An exposed phenylalanine on a helix is the most distinctive feature of this site: a flat, greasy aromatic ring with methionines close by and a lysine next to it in the chain. It belongs to a DUF4314 domain-containing protein from the Vibrio harveyi group, and our binder is a nanobody, a single antibody domain that reaches its target mainly through three variable loops.

Target sequence: MKIEGMPSQFKVNMVKNSFPEGTRIEMLSMQNDPDPIPTGTKGTVKSVDDMGTLLMSWDNGRTLGVCVLEGDEVKII

Starting nanobody sequence: QVQLVESGGGLVQAGGSLTLSCVASGRTSNIQAMGWFRQAPGKEREFVAAINLIDGITNYADSVKGRFTISRDDAKNTVYLQMNSLKPEETAVYYCAALRFDVDEGRFKPKDYWGQGTQVTVSS

This is the structural model for those sequences.
Amino acid sequence: MKIEGMPSQFKVNMVKNSFPEGTRIEMLSMQNDPDPIPTGTKGTVKSVDDMGTLLMSWDNGRTLGVCVLEGDEVKII
Amino acid sequence: QVQLVESGGGLVQAGGSLTLSCVASGRTSNIQAMGWFRQAPGKEREFVAAINLIDGITNYADSVKGRFTISRDDAKNTVYLQMNSLKPEETAVYYCAALRFDVDEGRFKPKDYWGQGTQVTVSS
Repeated sequence: MKIEGMPSQFKVNMVKNSFPEGTRIEMLSMQNDPDPIPTGTKGTVKSVDDMGTLLMSWDNGRTLGVCVLEGDEVKII
Repeated sequence: QVQLVESGGGLVQAGGSLTLSCVASGRTSNIQAMGWFRQAPGKEREFVAAINLIDGITNYADSVKGRFTISRDDAKNTVYLQMNSLKPEETAVYYCAALRFDVDEGRFKPKDYWGQGTQVTVSS
């Protein structure tokens, strides 16, 4: 199946612009992971990959990524 | 909410040019990007062009690079698609789209909006 890339690619570029390296965020909701980052946990964005996933350094030591285009919700602090 | 209204479609001969316009109204200050998609009969909607309204970066489908240009007029909340050297296979309904991020209390929440479409027919 071929995905028309530009709605997704366009959204990924916007995520990259919204979450530069060093952005501080707080986890609000992560509903589609068996071991989610708890609500209220703070972390620092390391980068955004080509799928729009925030690659993270969480203050609790975890690195689980955030998929803001797939329903994960965060607050920029 | 955002409303998008396209105009400028019509009939043109192959090799000709058209300019499409898309006017945004409503809560337009939160629109981060606008773009154009098209759908020919019996086909899936496909991406044509988009512009990031924050930094001005543009993206084009490979099939239209060098012939189509997306531009904007922020004072009119309007995005344009200049289509040159049109081909018969570009006959389609052209849709304007906008990506708006809700930033209530810092929460990041993207939302897509779509216009009703404008018909472009390239003959001969």

Numbering is sequential along each chain, not an antibody scheme. The phenylalanine is the target's Phe10. Around it lie Met6, Lys11 and Met14, with the polar Gln9, Asn13 and Asn17 along the same helical stretch. Strand residues Leu28 and Glu73 to Ile76 form a second area. Everything here is computed, not measured: models generate the interfaces, and a scoring model predicts the binding effects from them. Each trial changes the working design, meaning the best-predicted one so far. Try guessing each outcome once the change is named.

The first trial is p.Asn52Ser, in the second variable loop. The starting design has no reliably modelled placement on the target, so we cannot say what Asn52 touches. Looking at p.Asn52Ser, the predicted binding verdict is favorable, and the change enters the working design. Ser52 now rests against the target's Phe10. A plausible reason is size: serine is smaller than asparagine and may sit more easily beside a bulky ring.

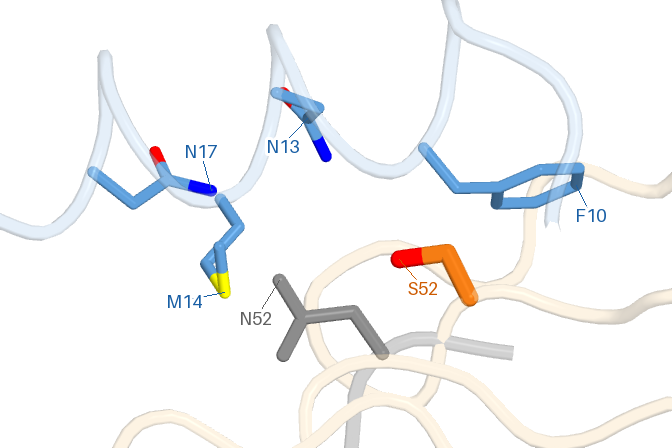
Close-up of p.Asn52Ser near the target's Phe10, Asn13, Met14 and Asn17, with the old side chain in gray, the new one in orange and the target's residues in blue. Each close-up shows one of several predicted models, with close polar atoms joined by dashes; some don't hold up in repeat predictions, and the text doesn't count them.

The next trial pairs p.Ala50Leu, in the second loop, with p.Leu99Phe, in the third. Ala50 sits against the target's Phe10, while Leu99 reaches Met6, Phe10, Lys11 and Met14. Carrying p.Ala50Leu/p.Leu99Phe, the binder is predicted to be severely impaired in binding relative to the working design, which stays as it was. The modelled placement is no longer reliable, so there are no new contacts to read. Both new side chains are larger, and crowding is a reasonable inference, but the trial cannot say which one matters more.

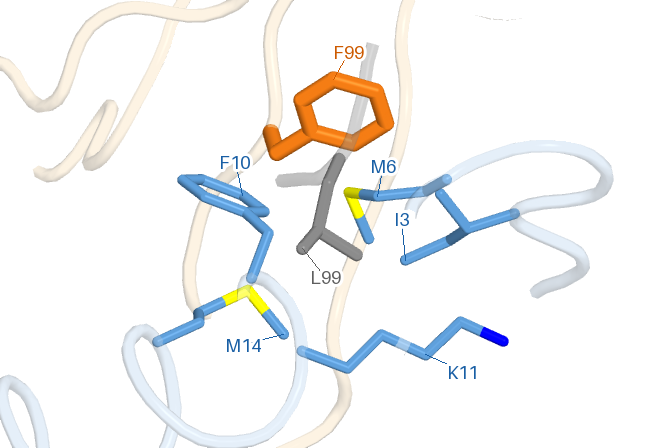
Close-up of p.Leu99Phe with the target's Met6, Phe10, Lys11 and Met14.

Position 99 returns alone, as p.Leu99Met. The leucine still lies among the target's Met6, Phe10, Lys11 and Met14. Flag on p.Leu99Met: possible affinity loss, by prediction, so leucine is kept. Met99 touches the same four residues, yet elsewhere the binder's Ile54 no longer rests on Asn17 and its Asn59 loses a hydrogen bond to Gln9. Methionine is as greasy as leucine but longer and more flexible, so shape may count here as well as greasiness.

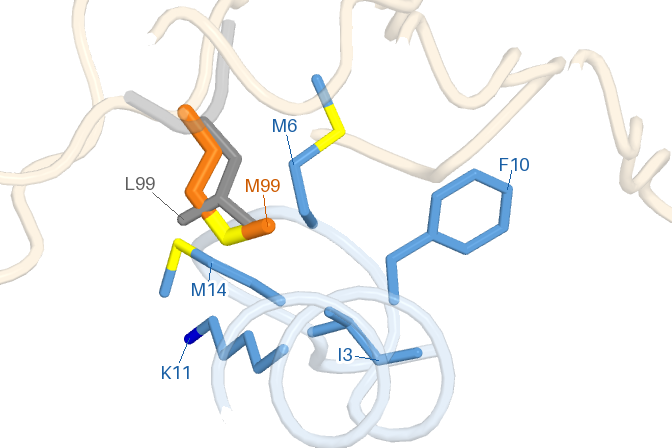
Close-up of p.Leu99Met with the target's Met6, Phe10, Lys11 and Met14.

Now two changes in different loops: p.Ile57Met in the second and p.Gly106Lys in the third. Ile57 only grazes Gln9 and Phe10, whereas Gly106 forms a backbone-to-backbone hydrogen bond with the target's Ile76. The binding call for p.Ile57Met/p.Gly106Lys, again predicted, is weakened relative to the working design, and neither change is kept. Met57 makes fuller contact with Gln9 and Phe10, Lys106 keeps the backbone bond, and the binder's Asp112 gains a salt bridge with Lys11. Against that, the Ile54 contact with Asn17 and the Asn59 bond to Gln9 disappear. Those losses may outweigh the gains, but the pair cannot be separated.

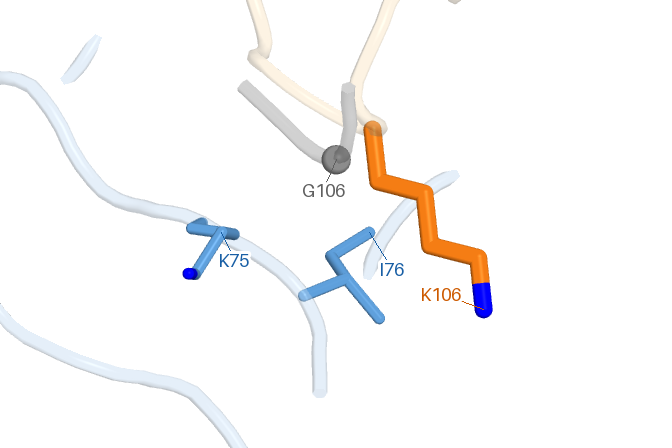
Close-up of p.Gly106Lys with the target's Lys75 and Ile76.

The following trial is p.Leu99Arg, which replaces the leucine held among Met6, Phe10, Lys11 and Met14 with a long, positively charged side chain. Looking at p.Leu99Arg, the predicted verdict is strongly unfavorable, and the working design keeps its leucine. No dependable placement remains, so there are no new contacts to describe. The likely reason is charge: arginine is a poor match for a greasy patch that also contains the positive Lys11.

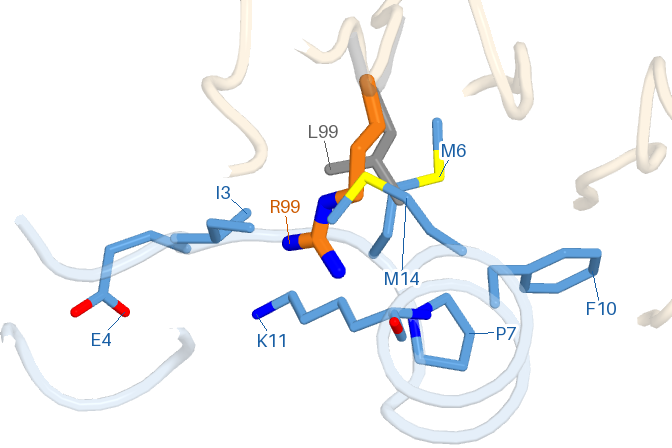
Close-up of p.Leu99Arg, laid onto the earlier design's pose, with the target's Met6, Phe10, Lys11 and Met14.

With p.Leu99Val the same position gets a side chain that is still greasy but shorter than leucine, which touches all four of those target residues. Carrying p.Leu99Val, the binder is predicted to be impaired in binding relative to the working design, so the change is dropped. Val99 reaches Met6 and Met14 but not Phe10 or Lys11. Asp112 gains a salt bridge with Lys11, which does not rescue the prediction. Valine is probably too short to fill the space.

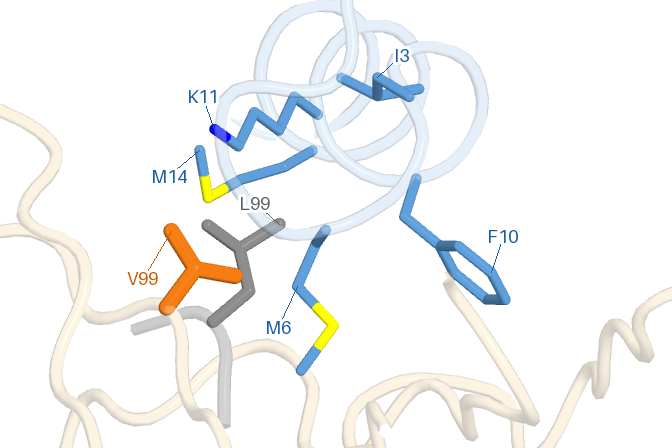
Close-up of p.Leu99Val with the target's Met6, Phe10, Lys11 and Met14.

Attention moves along the third loop to p.Glu105Asp/p.Arg107His. Glu105 makes only marginal contact with the target's Lys75. Arg107 lies against Leu28 and forms a salt bridge with Glu73. Flag on p.Glu105Asp/p.Arg107His: possible affinity gain, as predicted, and both changes join the working design. Asp105 still just reaches Lys75. His107 stays on Leu28, touches Glu73 and hydrogen-bonds to it, and Asp112 forms a salt bridge with Lys11. Histidine may suit a spot that is part greasy and part acidic, but the two changes arrive together and share the result.

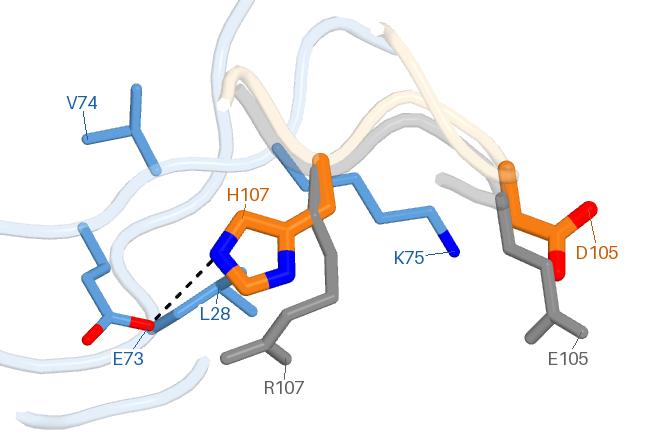
Close-up of p.Arg107His and p.Glu105Asp with the target's Leu28, Glu73, Val74 and Lys75.

Next comes p.Phe108Asn, also in the third loop. Phe108 lies against the target's Ser18, Phe19 and Val68, and its backbone pairs with that of Val74. The binding call for p.Phe108Asn is a predicted weakening relative to the working design, and phenylalanine stays. Asn108 touches Ile76 instead, and the neighboring Gly106 loses its own backbone bond to Ile76. New contacts from Ile54 to Asn13 and from Phe101 to Ser18 and Phe19 do not make up the difference. Asparagine is small and polar, so it probably cannot replace a large aromatic ring in a mostly greasy setting.

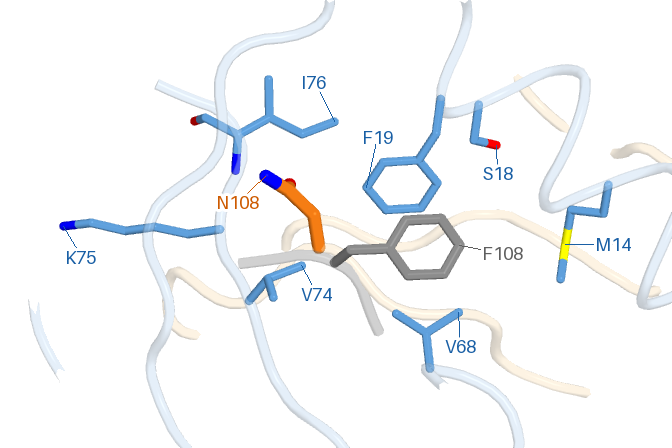
Close-up of p.Phe108Asn with the target's Ser18, Phe19, Val68, Val74 and Ile76.

The trial of p.Ile57Asn goes back to the second loop, where Ile57 lightly touches the target's Gln9 and Phe10. Looking at p.Ile57Asn, the predicted verdict is neutral, and the working design keeps isoleucine. Asn57 has only a light touch on Phe10. Swapping a greasy side chain for a polar one costs little here, presumably because the position sits at the edge and does little of the holding.

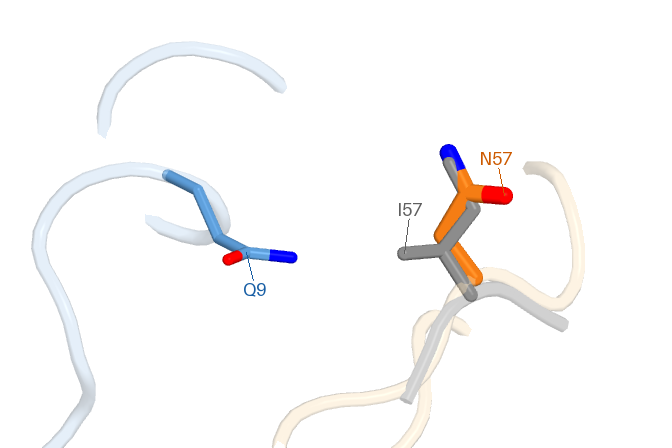
Close-up of p.Ile57Asn with the target's Gln9.

Then p.Pro110Tyr, near the end of the third loop, where Pro110 touches only the target's Met14. Carrying p.Pro110Tyr, the binder is predicted to be improved in binding relative to the working design, and tyrosine is carried forward. Tyr110 spreads over Lys11, Met14 and Leu69, and its side chain hydrogen-bonds to the backbone of Leu69. Elsewhere, Ser52 bonds to Asn13, Ile54 settles on Asn13, and Asp112 bonds to the backbone of Met6. Tyrosine's large ring and polar hydroxyl probably suit this mixed surface better than a compact proline.

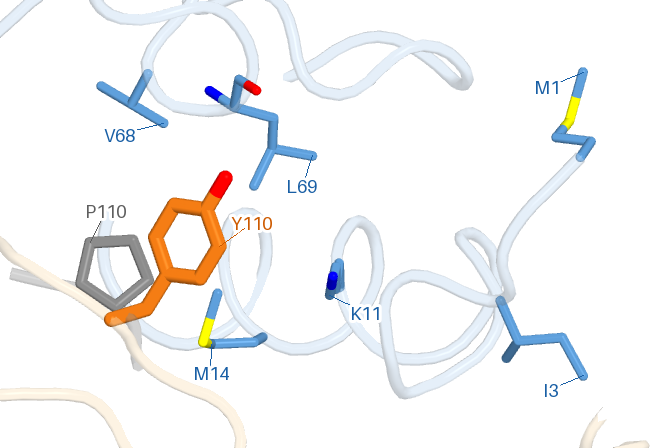
Close-up of p.Pro110Tyr with the target's Lys11, Met14, Val68 and Leu69.

Another second-loop trial is p.Ile51Gly. Ile51 has only slight contact with the target's Phe10, and glycine removes its side chain altogether. Flag on p.Ile51Gly: possible no-op for affinity, as predicted, so isoleucine remains in place. Gly51 has the same slight contact with Phe10, and the neighboring Ala50 now touches Met6. The side chain at 51 seems to contribute little directly.

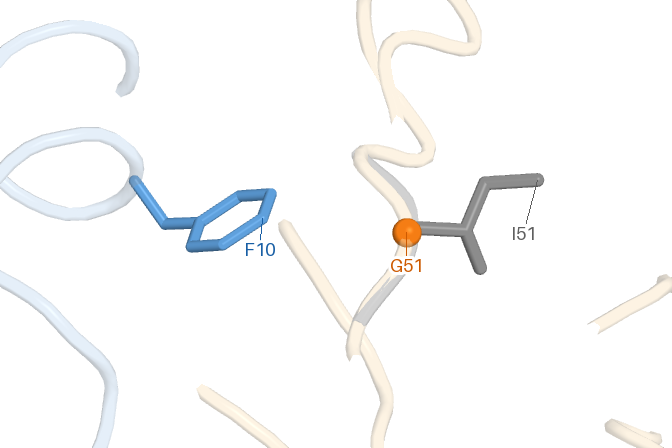
Close-up of p.Ile51Gly with the target's Phe10.

Position 107 comes back as p.His107Trp. In the working design, His107 rests on the target's Leu28 and hydrogen-bonds to Glu73. The binding call for p.His107Trp is a predicted weakening relative to the working design, and histidine is retained. Trp107 keeps Leu28 but has no hydrogen bond to Glu73. More aromatic surface apparently does not compensate for losing a polar link to an acidic residue.

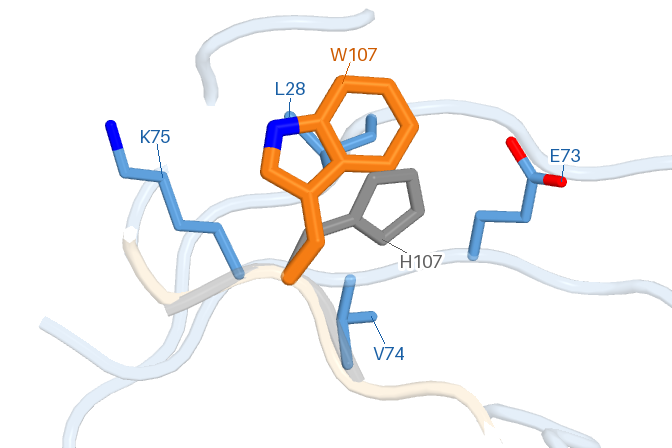
Close-up of p.His107Trp with the target's Leu28, Glu73, Val74 and Lys75.

The trial of p.Val103Thr concerns a third-loop residue with no lasting contact to the target. Looking at p.Val103Thr, the predicted verdict is favorable, and threonine enters the working design. Thr103 makes only a faint contact with Ile76, which hardly explains the gain. Threonine is more polar than valine and may be more at ease in a largely exposed loop, but that is a tentative reading.

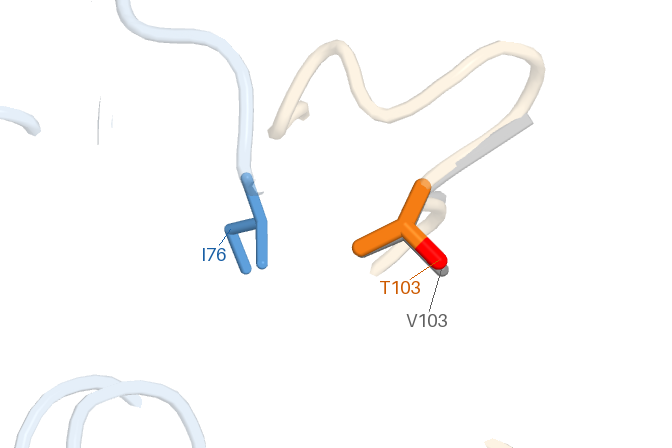
Close-up of p.Val103Thr with the target's Ile76.

In the first loop, p.Gly35Ala adds a single methyl group where Gly35 just meets the target's Met6. Carrying p.Gly35Ala, the binder is predicted to be impaired in binding relative to the working design, and glycine stays. Ala35 makes firmer contact with Met6, but three other contacts vanish: Glu44 with Met1, Leu99 with Phe10, and the Asp112 salt bridge with Lys11. Even a small group may take up room that the neighbors need.

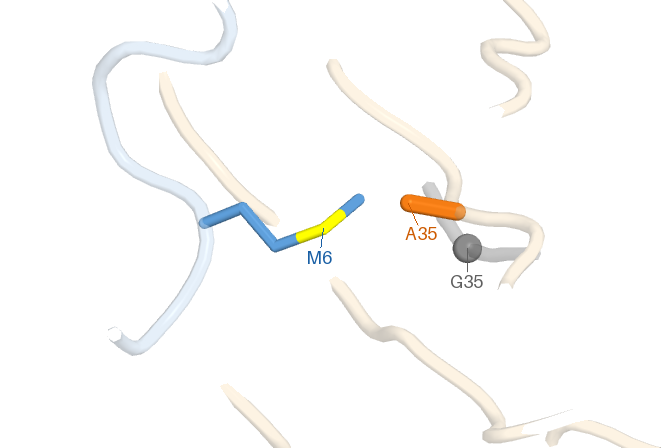
Close-up of p.Gly35Ala with the target's Met6.

A pair follows: p.Ile54Lys/p.Leu99Pro. Ile54, in the second loop, lies against the target's Asn13 and Asn17, while Leu99 holds its usual four contacts. Flag on p.Ile54Lys/p.Leu99Pro: possible affinity loss, predicted to be large, so both changes are dropped. Lys54 only skims Asn17, and Pro99 keeps Met6 alone. Hydrogen bonds from Ser52 to Asn13 and from Asn59 to Gln9 also go, as does Glu44's contact with Met1. New contacts from Phe37 and Ala50 to Met6, and from Phe101 to Val15, do not offset this. Proline is compact and rigid, which may explain part of the loss, but the share due to Lys54 is unknown.

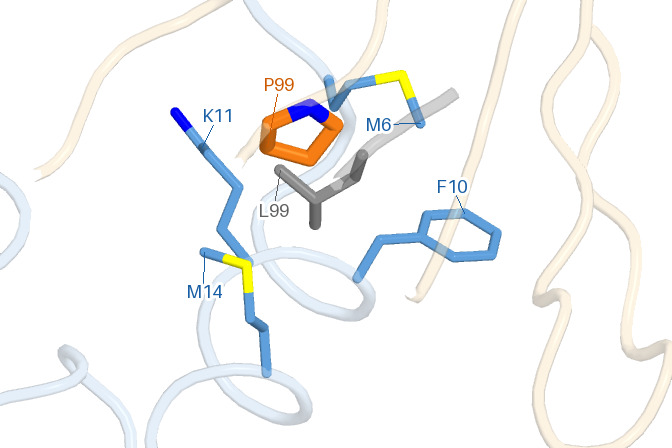
Close-up of p.Leu99Pro with the target's Met6, Phe10, Lys11 and Met14.

The trial of p.Leu99Asp puts a short, negatively charged side chain where leucine touches Met6, Phe10, Lys11 and Met14. The binding call for p.Leu99Asp is predicted to be far weaker than the working design, which keeps leucine. The model no longer gives a trustworthy placement. Lys11 might seem a natural partner for a negative charge, but the surrounding greasy residues probably make this a costly place for one.

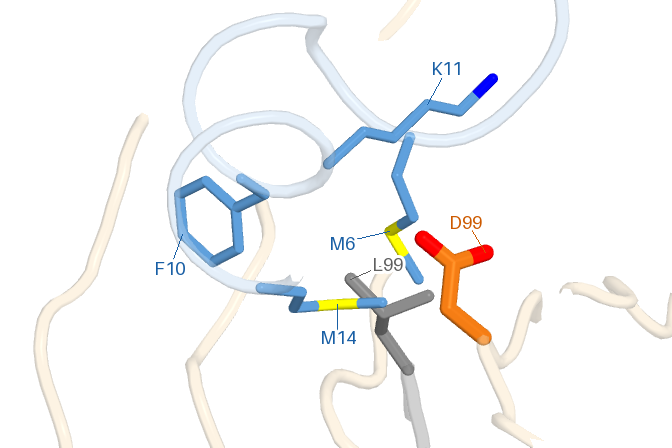
Close-up of p.Leu99Asp with the target's Met6, Phe10, Lys11 and Met14.

Two neighbors in the third loop change together in p.Phe101Val/p.Asp102Glu. Phe101 rests on the target's Met14, and Asp102 has no stable contact. Looking at p.Phe101Val/p.Asp102Glu, the predicted verdict is favorable, and both changes are carried forward. Val101 still rests on Met14, and Glu102 still has no stable partner. The contacts therefore do not explain the gain, and neither change can claim it alone.

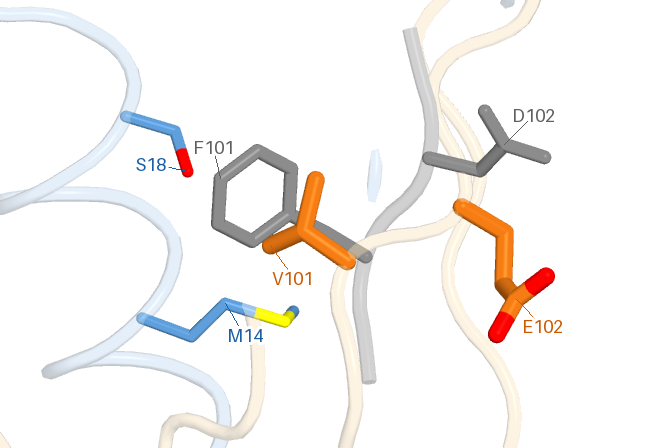
Close-up of p.Phe101Val and p.Asp102Glu with the target's Met14 and Ser18.

Another pair is p.Leu99Gln/p.Gly106Ile. Leu99 has its four target contacts, and Gly106 its backbone bond to Ile76. Carrying p.Leu99Gln/p.Gly106Ile, the binder is predicted to be far poorer in binding relative to the working design, and neither change is kept. Gln99 loses Phe10, Ile106 merely grazes Lys75 and loses the backbone bond, and Asp112 loses its links to Met6 and Lys11. A polar side chain in a greasy pocket is a likely contributor, but the substitution at 106 may be another.

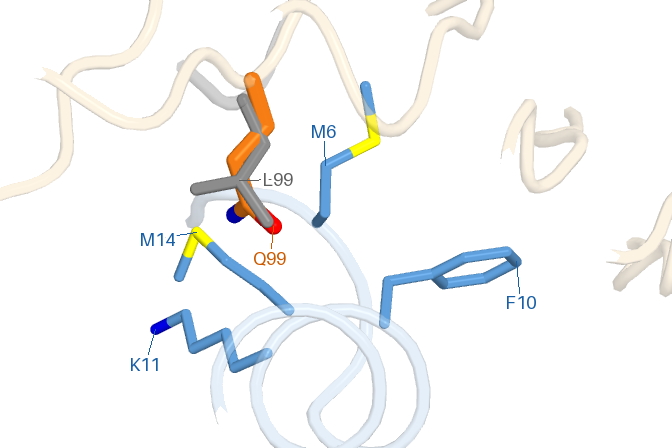
Close-up of p.Leu99Gln with the target's Met6, Phe10, Lys11 and Met14.

That completes the trials. The overall best is the working design after p.Phe101Val/p.Asp102Glu, which also carries p.Asn52Ser, p.Glu105Asp/p.Arg107His, p.Pro110Tyr and p.Val103Thr. It is predicted to bind far better than the starting design, and its modelled interface is now a confident one.

Final nanobody sequence: QVQLVESGGGLVQAGGSLTLSCVASGRTSNIQAMGWFRQAPGKEREFVAAISLIDGITNYADSVKGRFTISRDDAKNTVYLQMNSLKPEETAVYYCAALRVETDDGHFKYKDYWGQGTQVTVSS

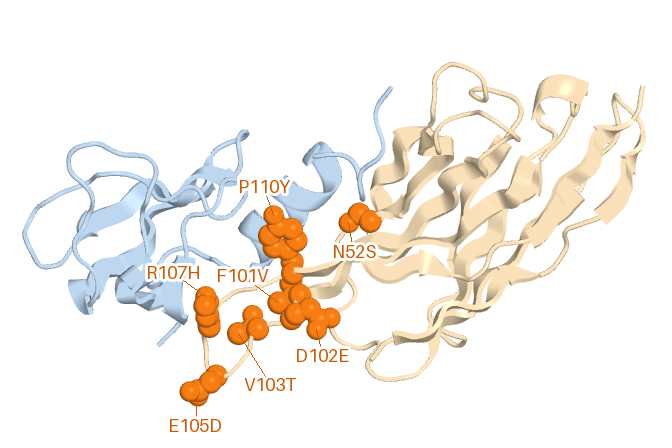
The whole final complex, with the target in pale blue, the binder in pale orange and the side chains that differ from the start as orange spheres.

What does this target want from a binder? Above all, the predictions favor a leucine at 99, set among the target's Met6, Phe10, Lys11 and Met14. Alone, methionine and valine are predicted to weaken binding, while arginine and aspartate are predicted to weaken it greatly. Phenylalanine, proline and glutamine also do badly, though each comes with a second change. The lesson is to fill this pocket with a greasy side chain of the right size, and to keep charge out of it.

Around that center, small residues serve well: Ala50 and Ser52 both rest on Phe10, and Gly35 is preferred to alanine. At the other end of the third loop, Phe108 supplies a large ring for Met14, Ser18, Phe19 and Val68, and asparagine is a poor substitute. Tyr110 covers Lys11, Met14 and Leu69 better than proline does. Position 107 favors a side chain that can rest on Leu28 and still offer a polar link to Glu73. Histidine does both, though its gain over arginine came with the change at 105.

Polar contacts finish the edges: Gln32 with Asn17, Asp55 with Asn13, Asn59 with Gln9, and Asp112 with Lys11 and the backbone of Met6. The Asp112 salt bridge also appears in weakened variants, so it is not enough by itself. Gly106 is best left alone, since both trials that change it do worse, though always with a partner change. Positions 51 and 57 look tolerant, with glycine and asparagine respectively making no predicted difference. The gains at 101, 102 and 103 remain largely unexplained by contacts, so treat them as leads to test rather than rules.